Student: The target is the transcription factor Pcc1 from Ascoidea rubescens: MSFTSSLTLNIPFQLQNQASIALKTLSVDPILRPDDAKVSYLISYISNCHYLHIDLYAISDRVLRVLANNIIASLKTIVECFDEF

The starting binder is an antibody Fv: VH: DVQLQESGPSLVKPSQTLSLTCSVTGDSIKRNFWSWIRKFPGNRLEYMGYVLIAGLGDYNPSLKSRISITRDTSKNQYYLDLNSVTTEDTATYYCANNYFDYWGQGTLVTVSA VL: DIVLTQSPATLSVTPGNSVSLSCRASQSRRRRLHWYQQKSHESPRLLIKYISQLESGIPSRFSGSGSGTDFTLSINSVETEDFGMYFCQQQYLFLFTFGGGTKLEIK

A model of the two together, with the target as the first chain:
């Protein structure tokens, strides 16, 4: 398997359960074509901040861009919900 | 240890394009969002926008018609292009990661005839 | 769009006295308000994140408070190293807005 394109996102959250909810929310949507892309999630606590680490891998920059755009759109919704409630 | 360093011209004529480079060491620009910020005379800060990957970024609405932020992962650099500058674009320009843990030193760009 | 109004624009203080800096947001974004310090000839430095969480390595004389649209940075017993600019910043999604800043200067 040759994933030649990659991107890492490190999203800070104030609370551990926010990072956890974000991970669970994003994980509901499985990769449509697993031969074409892979996403992995990890939560960490670094410098008094909770991070959701998102590693994206894809067979091309085009596939990576579509994957990243979808994840960012979901993150915007998730973060907006935390800010309102 | 992550370091960011701005480079580019210190003087640009009105109506031209201001182009700056941010060189990143100690991390890959494939990670996270990478931003440009500027500080005007009088000390006001303005967030300009970020890049994530080619074709995917977002910009301050006030600049959206004339700003472009791009990257070159082979050089571990990202770039600012600001079109049609006026003297009101005179500022110190900073590159930073999008969580503002790491900032460049800043570079003063003067727009003058 | 979020507007952050900081007051006062300039605050003169004798070292040893305590001060409070105000930041007012045009809309409530309860959790994502941060404070930065910028000394002369330096890049901005994060002091406080999420209203009241002190960044690692920042002296405990700094504190943040507030809710809704009104936020305060407090400096207890100002030291000479504290003079400079202070900015509040609000994050909305993945874009940011800075306040106009407060200059803290020696009286």
């Amino acid at each position: 398997m040759s994933f030649t394109s990659s991107l890492t996102l490190n999203i800070p959250f104030q609370l551990q359960n926010q990072a956890s909810i974000a991970l669970k929310t994003l994980s509901v949507d499985p990769i449509l074509r697993p031969d074409d892309a892979k996403v992995s999630y990890l939560i960490s606590y670094i410098s008094n901040c909770h991070y959701l680490h998102i590693d994206l891998y894809a067979i091309s920059d085009r596939v990576l861009r579509v994957l990243a755009n979808n994840i960012i759109a979901s993150l915007k919704t998730i973060v907006e919900c935390f800010d309102e409630f | 240890d992550v370091q960011l360093q701005e480079s580019g011209p210190s003087l640009v004529k009105p109506s031209q394009t201001l182009s700056l480079t941010c060189s990143v060491t100690g991390d890959s620009i494939k990670r996270n969002f990478w931003s440009w910020i500027r500080k005007f005379p009088g000390n006001r800060l303005e967030y300009m926008g970020y890049v994530l990957i080619a074709g995917l970024g977002d910009y301050n609405p006030s600049l959206k018609s004339r700003i472009s932020i791009t990257r070159d992962t082979s050089k571990n650099q990202y770039y600012l292009d600001l079109n049609s500058v006026t003297t009101e674009d005179t500022a110190t320009y900073y590159c930073a990661n999008n969580y503002f843990d790491y900032w460049g030193q800043g570079t003063l760009v003067t727009v003058s005839a | 769009d979020i507007v952050l109004t900081q007051s006062p624009a300039t605050l003169s203080v004798t070292p040893g006295n305590s001060v409070s800096l105000s930041c007012r947001a045009s809309q409530s974004r309860r959790r994502r308000l941060h404070w930065y310090q910028q000394k002369s000839h330096e890049s901005p430095r994060l002091l406080i994140k999420y209203i009241s969480q002190l960044e690692s390595g920042i002296p405990s004389r700094f504190s943040g408070s507030g809710s809704g649209t009104d936020f305060t940075l407090s400096i207890n017993s100002v030291e000479t190293e504290d003079f400079g600019m202070y900015f509040c910043q609000q994050q909305y999604l993945f874009l940011f807005t800075f306040g106009g800043g407060t200059k803290l200067e020696i009286k």

Where do they meet?

Tutor: All structures and binding outcomes here are computed, not measured. Numbering runs sequentially along each chain; H: and L: mark the antibody's heavy and light chains, and unprefixed residues are the target's. The site spans a strand, Ser6 to Phe13, nearby loops and a helical face from Leu64 to Glu84. Each design is compared with the template, the best so far.

Student: Would you expect histidine in place of L:Tyr50 to loosen the hold?

Tutor: Yes, the predicted hold loosens. In CDR-L2, the tyrosine rests against Phe13 and Gln14. Histidine yields no reliable pose, but its smaller, more polar ring probably covers them less well.

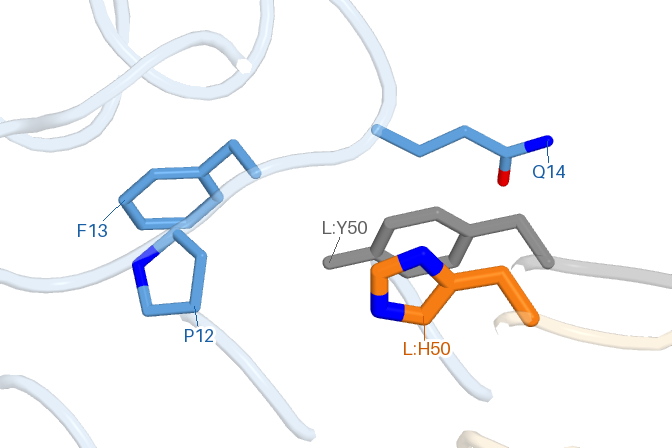
Histidine in place of L:Tyr50 near Phe13 and Gln14, with the old side chain gray, the new orange and target residues blue. Here and below, any dashes link polar atoms that lie close in one sampled model; the text follows the consensus of the predictions, so the two can differ.

Student: Characterise the effect of proline in place of H:Asn32 with threonine in place of L:Arg32.

Tutor: Unfavourable: predicted binding suffers. H:Asn32 hydrogen-bonds to Thr8 and Asn10, while L:Arg32 touches Val79 and forms a salt bridge with Asp83. Proline lacks a backbone NH and threonine lacks charge, so either could be responsible; the new arrangement is uncertain.

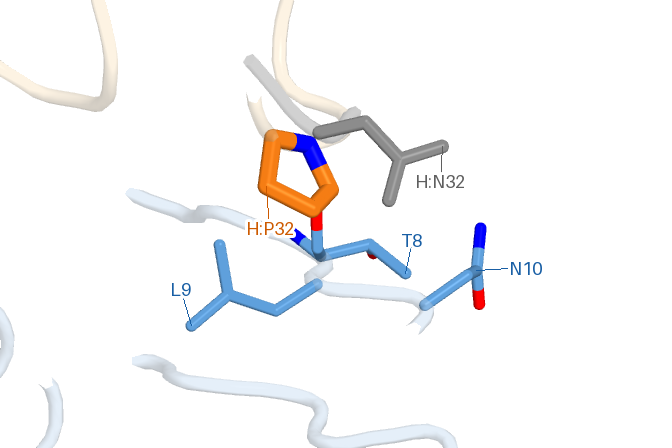
Proline in place of H:Asn32, overlaid on the template's pose beside Thr8 and Asn10.

Student: Does arginine in place of H:Tyr99 reduce the hold?

Tutor: Yes, the modelled hold falls sharply. This CDR-H3 tyrosine lies against Pro12 and hydrogen-bonds to Asn10's backbone. Arginine cannot be placed confidently; a flexible, charged chain presumably replaces a ring against proline poorly.

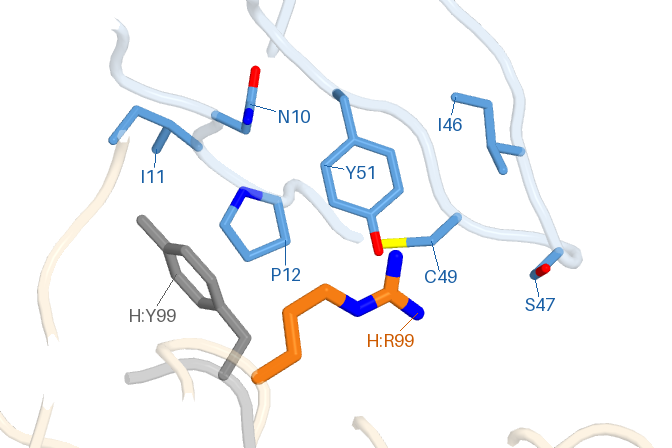
Arginine in place of H:Tyr99, overlaid on the template's pose near Asn10 and Pro12.

Student: Does aspartate in place of H:Asn32 strengthen binding?

Tutor: No, predicted binding stays about level. Similar in shape, aspartate keeps the hydrogen bonds to Thr8 and Asn10 and adds contact with Leu9, although H:Lys30 loses its backbone bond to Thr8. The amide itself seems dispensable.

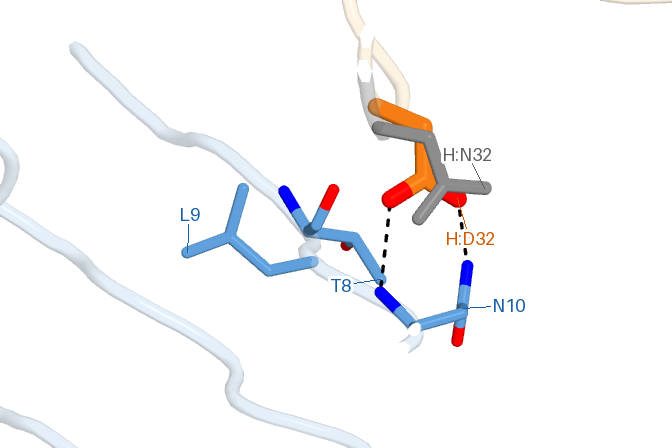
Aspartate in place of H:Asn32 beside Thr8, Leu9 and Asn10.

Student: Would methionine in place of H:Leu52 with tyrosine in place of L:Phe94 loosen the hold?

Tutor: Yes, greatly, by prediction. H:Leu52 nestles against Leu7, Leu9 and Ile72, and L:Phe94 against Ile11 and Ile72. No dependable pose emerges. This greasy patch may resist a changed shape or an added hydroxyl, but the two effects cannot be separated.

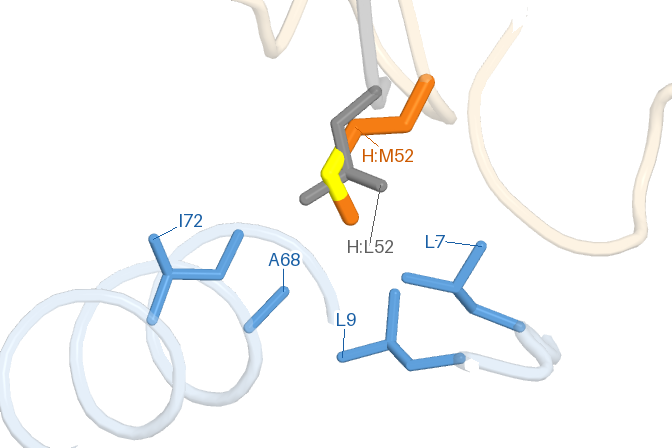
Methionine in place of H:Leu52 near Leu7, Leu9 and Ile72.

Student: What is the effect of tyrosine in place of H:Arg31 with alanine in place of L:Phe94?

Tutor: Very unfavourable: computed binding drops steeply, with no clear pose. H:Arg31 leans on Thr8. Alanine removes the ring covering Ile11 and Ile72, a plausible cause, though the new tyrosine could also contribute.

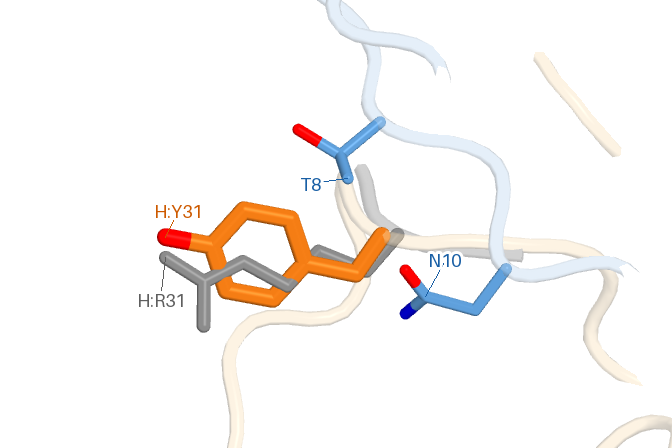
Tyrosine in place of H:Arg31 near Thr8 and Asn10.

Student: Does histidine in place of L:Gln91 reduce the hold?

Tutor: No, the predicted hold is essentially unaffected. Neither residue makes steady contact from this CDR-L3 position, which probably explains the tolerance. Elsewhere, L:Tyr92 gains contact with Lys76 and L:Arg32 slips off Val79.

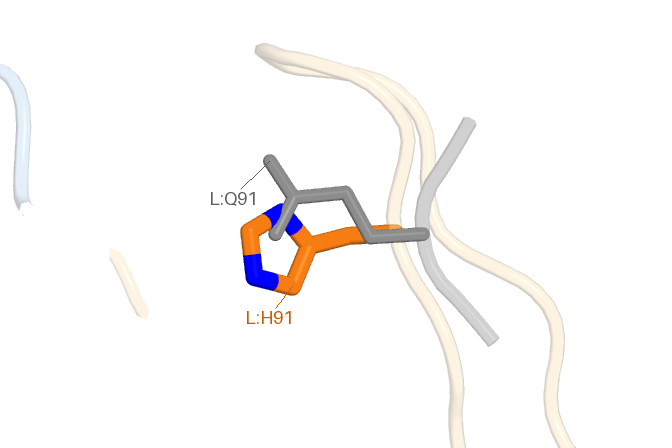
Histidine in place of L:Gln91, with no target residue close enough to draw.

Student: Does serine in place of L:Leu93 strengthen binding?

Tutor: Yes, it strengthens predicted binding, and this design becomes the template. Leucine lies against Lys76, whereas serine hydrogen-bonds to Glu80; a small hydroxyl may suit these charged neighbours better. H:Leu56 also reaches Arg65, while the hydrogen bonds from L:Tyr92 to Glu80 and from H:Asn32 to Asn10's side chain disappear.

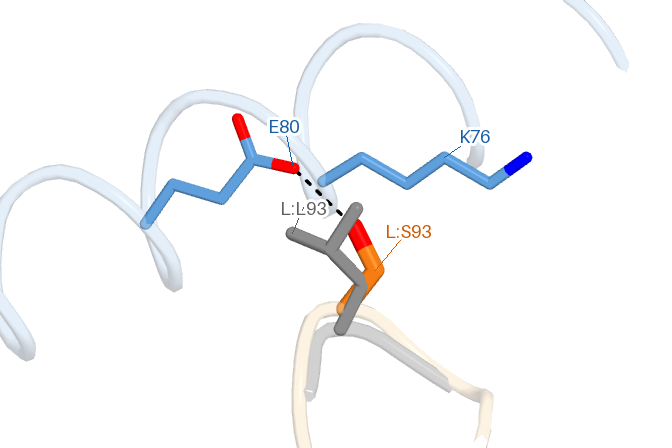
Serine in place of L:Leu93 beside Lys76 and Glu80.

Student: Would you expect lysine in place of L:Arg30 to loosen the hold?

Tutor: No, the modelled hold hardly changes. The CDR-L1 arginine forms a salt bridge with Asp83; lysine only grazes Asp83 and Phe85, and H:Leu56 leaves Arg65. Keeping a positive charge near this acidic helix end may suffice.

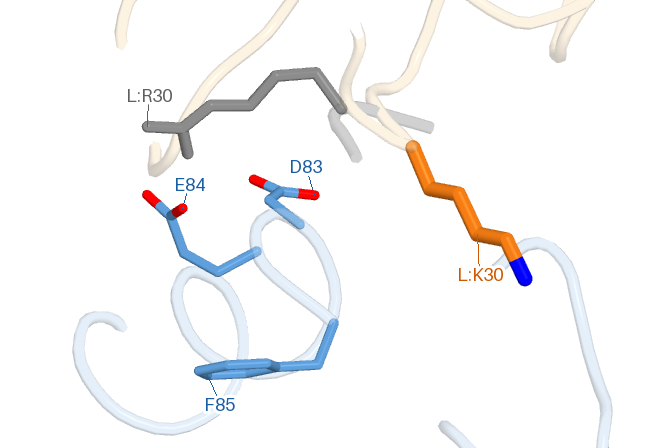
Lysine in place of L:Arg30 near Asp83, Glu84 and Phe85.

Student: Characterise the effect of serine in place of H:Ala54.

Tutor: Strongly unfavourable: predicted binding suffers badly. This CDR-H2 alanine hydrogen-bonds to Arg65 through its backbone. Serine has the same backbone and gives no trustworthy pose, so the contacts leave the drop unexplained.

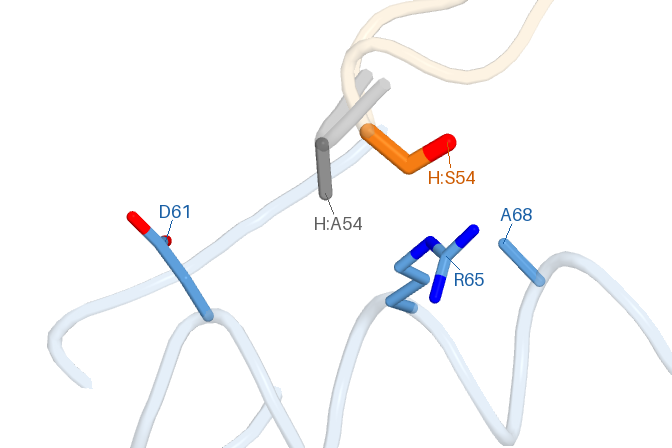
Serine in place of H:Ala54, overlaid on the template's pose near Asp61, Arg65 and Ala68.

Student: Does glycine in place of H:Ala54 reduce the hold?

Tutor: Yes, the computed hold is much reduced, again without a settled pose. Glycine could make the loop facing Arg65 floppier, but that would not account for serine.

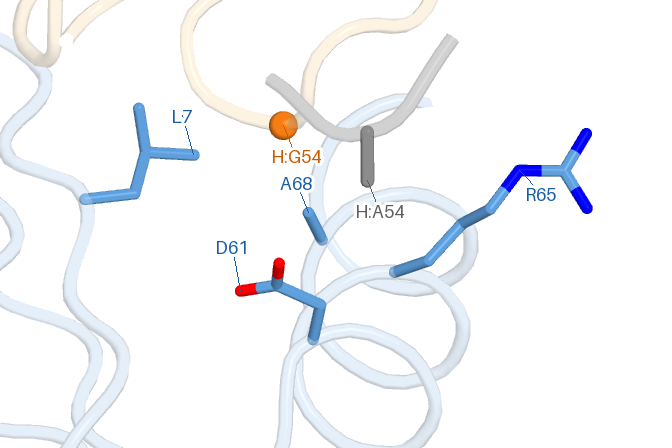
Glycine in place of H:Ala54, overlaid on the template's pose near Arg65 and Ala68.

Student: Does threonine in place of H:Ile53 strengthen binding?

Tutor: No, predicted binding stays roughly where it is. Isoleucine sits against Leu7 and Leu64, while the smaller, more polar threonine just brushes Leu64. That packing apparently matters little on its own.

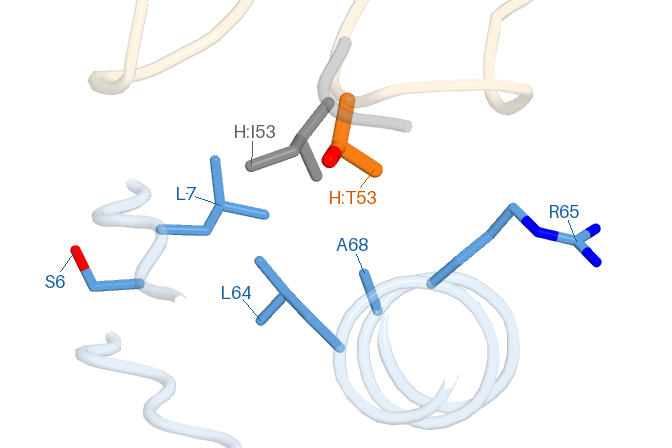
Threonine in place of H:Ile53 near Leu7 and Leu64.

Student: Would isoleucine in place of L:Arg29 loosen the hold?

Tutor: Yes, the predicted hold loosens greatly. This CDR-L1 arginine lies against Glu84. Isoleucine's placement is unresolved, but it offers the acidic surface no complementary charge, which may explain the loss.

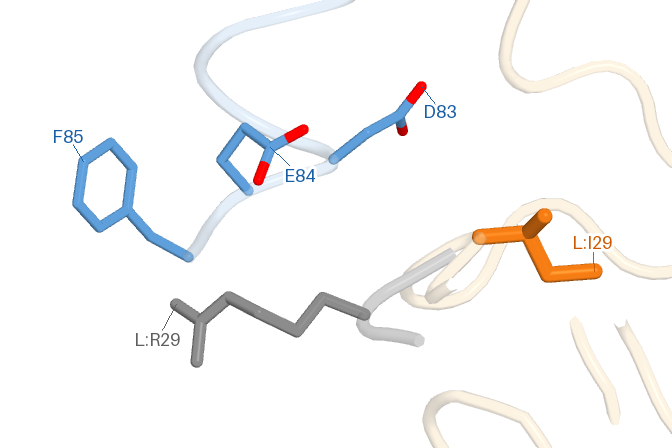
Isoleucine in place of L:Arg29, overlaid on the template's pose near Asp83 and Glu84.

Student: What is the effect of isoleucine in place of H:Arg31 with leucine in place of H:Ile53?

Tutor: Favourable: modelled binding improves, and both substitutions enter the template. H:Ile31 keeps the contact with Thr8, and H:Leu53 adds Arg65 to Leu7 and Leu64. Meanwhile, Arg65 loses its hydrogen bond to H:Ala54 and its contact with H:Leu56. Better nonpolar fit may help, but neither substitution can be credited alone.

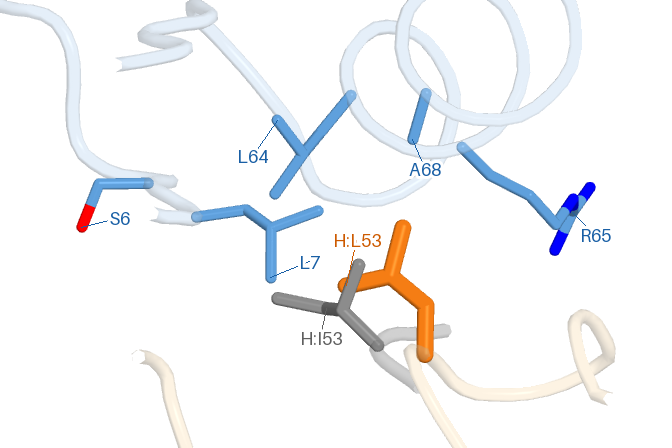
Leucine in place of H:Ile53 beside Leu7, Leu64 and Arg65.

Student: Does phenylalanine in place of L:Tyr92 reduce the hold?

Tutor: No, the predicted hold is much the same. Both rings rest on Glu80, and the tyrosine no longer hydrogen-bonds there in this template, so its hydroxyl seems expendable.

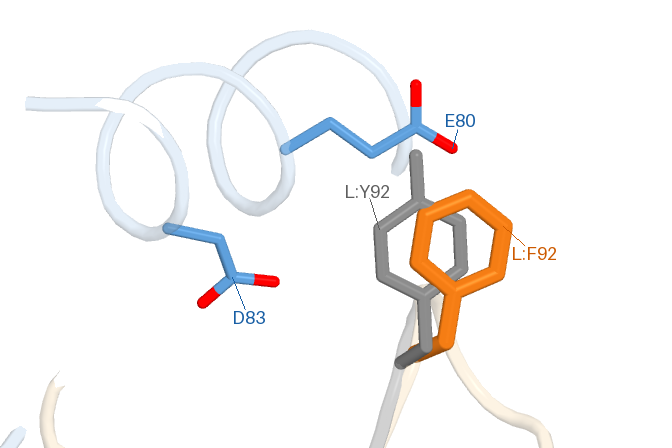
Phenylalanine in place of L:Tyr92 near Glu80 and Asp83.

Student: Does glutamate in place of H:Ala54 strengthen binding?

Tutor: Yes, predicted binding strengthens, and the substitution is kept. Both residues only skim Arg65, while L:Tyr50 regains contact with Phe13. Attraction to Arg65 is conceivable, but no salt bridge appears, so the contacts do not settle the cause. The template also differs from the one in which serine and glycine fare badly.

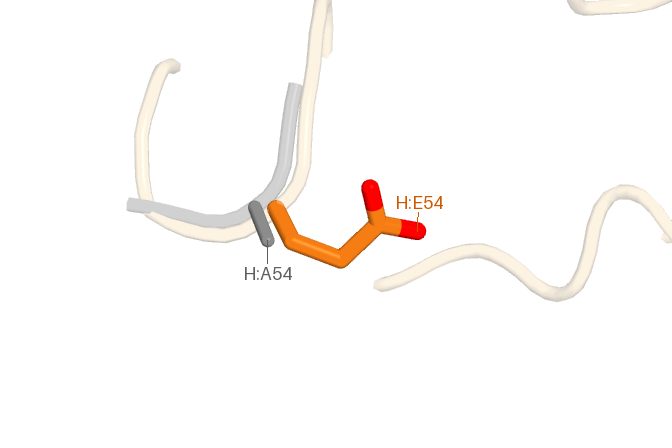
Glutamate in place of H:Ala54, with no target residue near enough to draw.

Student: Which design is best overall?

Tutor: That last one, carrying H:Ile31, H:Leu53, H:Glu54 and L:Ser93. It is predicted to bind far better than the start, with moderate confidence in its interface.

Its sequence is: VH: DVQLQESGPSLVKPSQTLSLTCSVTGDSIKINFWSWIRKFPGNRLEYMGYVLLEGLGDYNPSLKSRISITRDTSKNQYYLDLNSVTTEDTATYYCANNYFDYWGQGTLVTVSA VL: DIVLTQSPATLSVTPGNSVSLSCRASQSRRRRLHWYQQKSHESPRLLIKYISQLESGIPSRFSGSGSGTDFTLSINSVETEDFGMYFCQQQYSFLFTFGGGTKLEIK

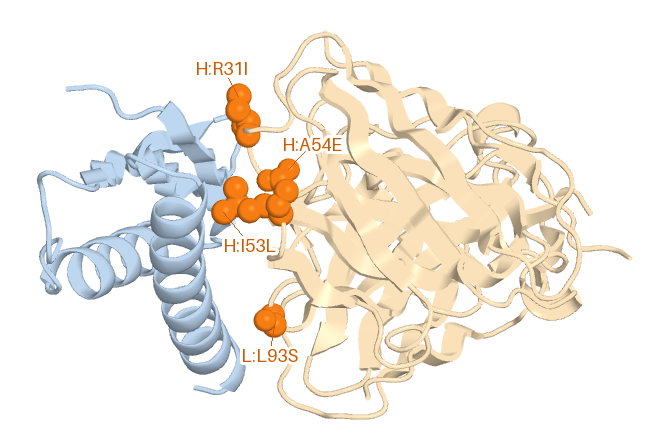
The final complex, target pale blue and binder pale orange, with side chains that differ from the start as orange spheres.

Student: What does this target want from a binder?

Tutor: The predictions favour backbone hydrogen bonds from H:Lys30 and H:Asn32 along the strand at Thr8 and Asn10, with aspartate tolerated at H:32. They favour nonpolar cover for Leu7, Leu9, Ile11 and Ile72, supplied by H:Phe33, H:Leu52, H:Leu53 and L:Phe94, and tyrosines at H:99 and L:50 against Pro12 and Phe13.

On the helix, the final model pairs opposite charges: L:Arg29 and L:Arg30 with Glu84, L:Arg32 with Asp83, and H:Asp58 with Lys76. Serine is preferred to leucine at L:93, although its bond to Glu80 does not persist in that model. Glutamate at H:54 and the H:Ile31 and H:Leu53 pair are also favoured.

The predictions argue against arginine at H:99, histidine at L:50, isoleucine at L:29, and serine or glycine at H:54. Proline at H:32, threonine at L:32 and replacements of H:Leu52 or L:Phe94 also warrant caution, though that evidence comes only from paired substitutions.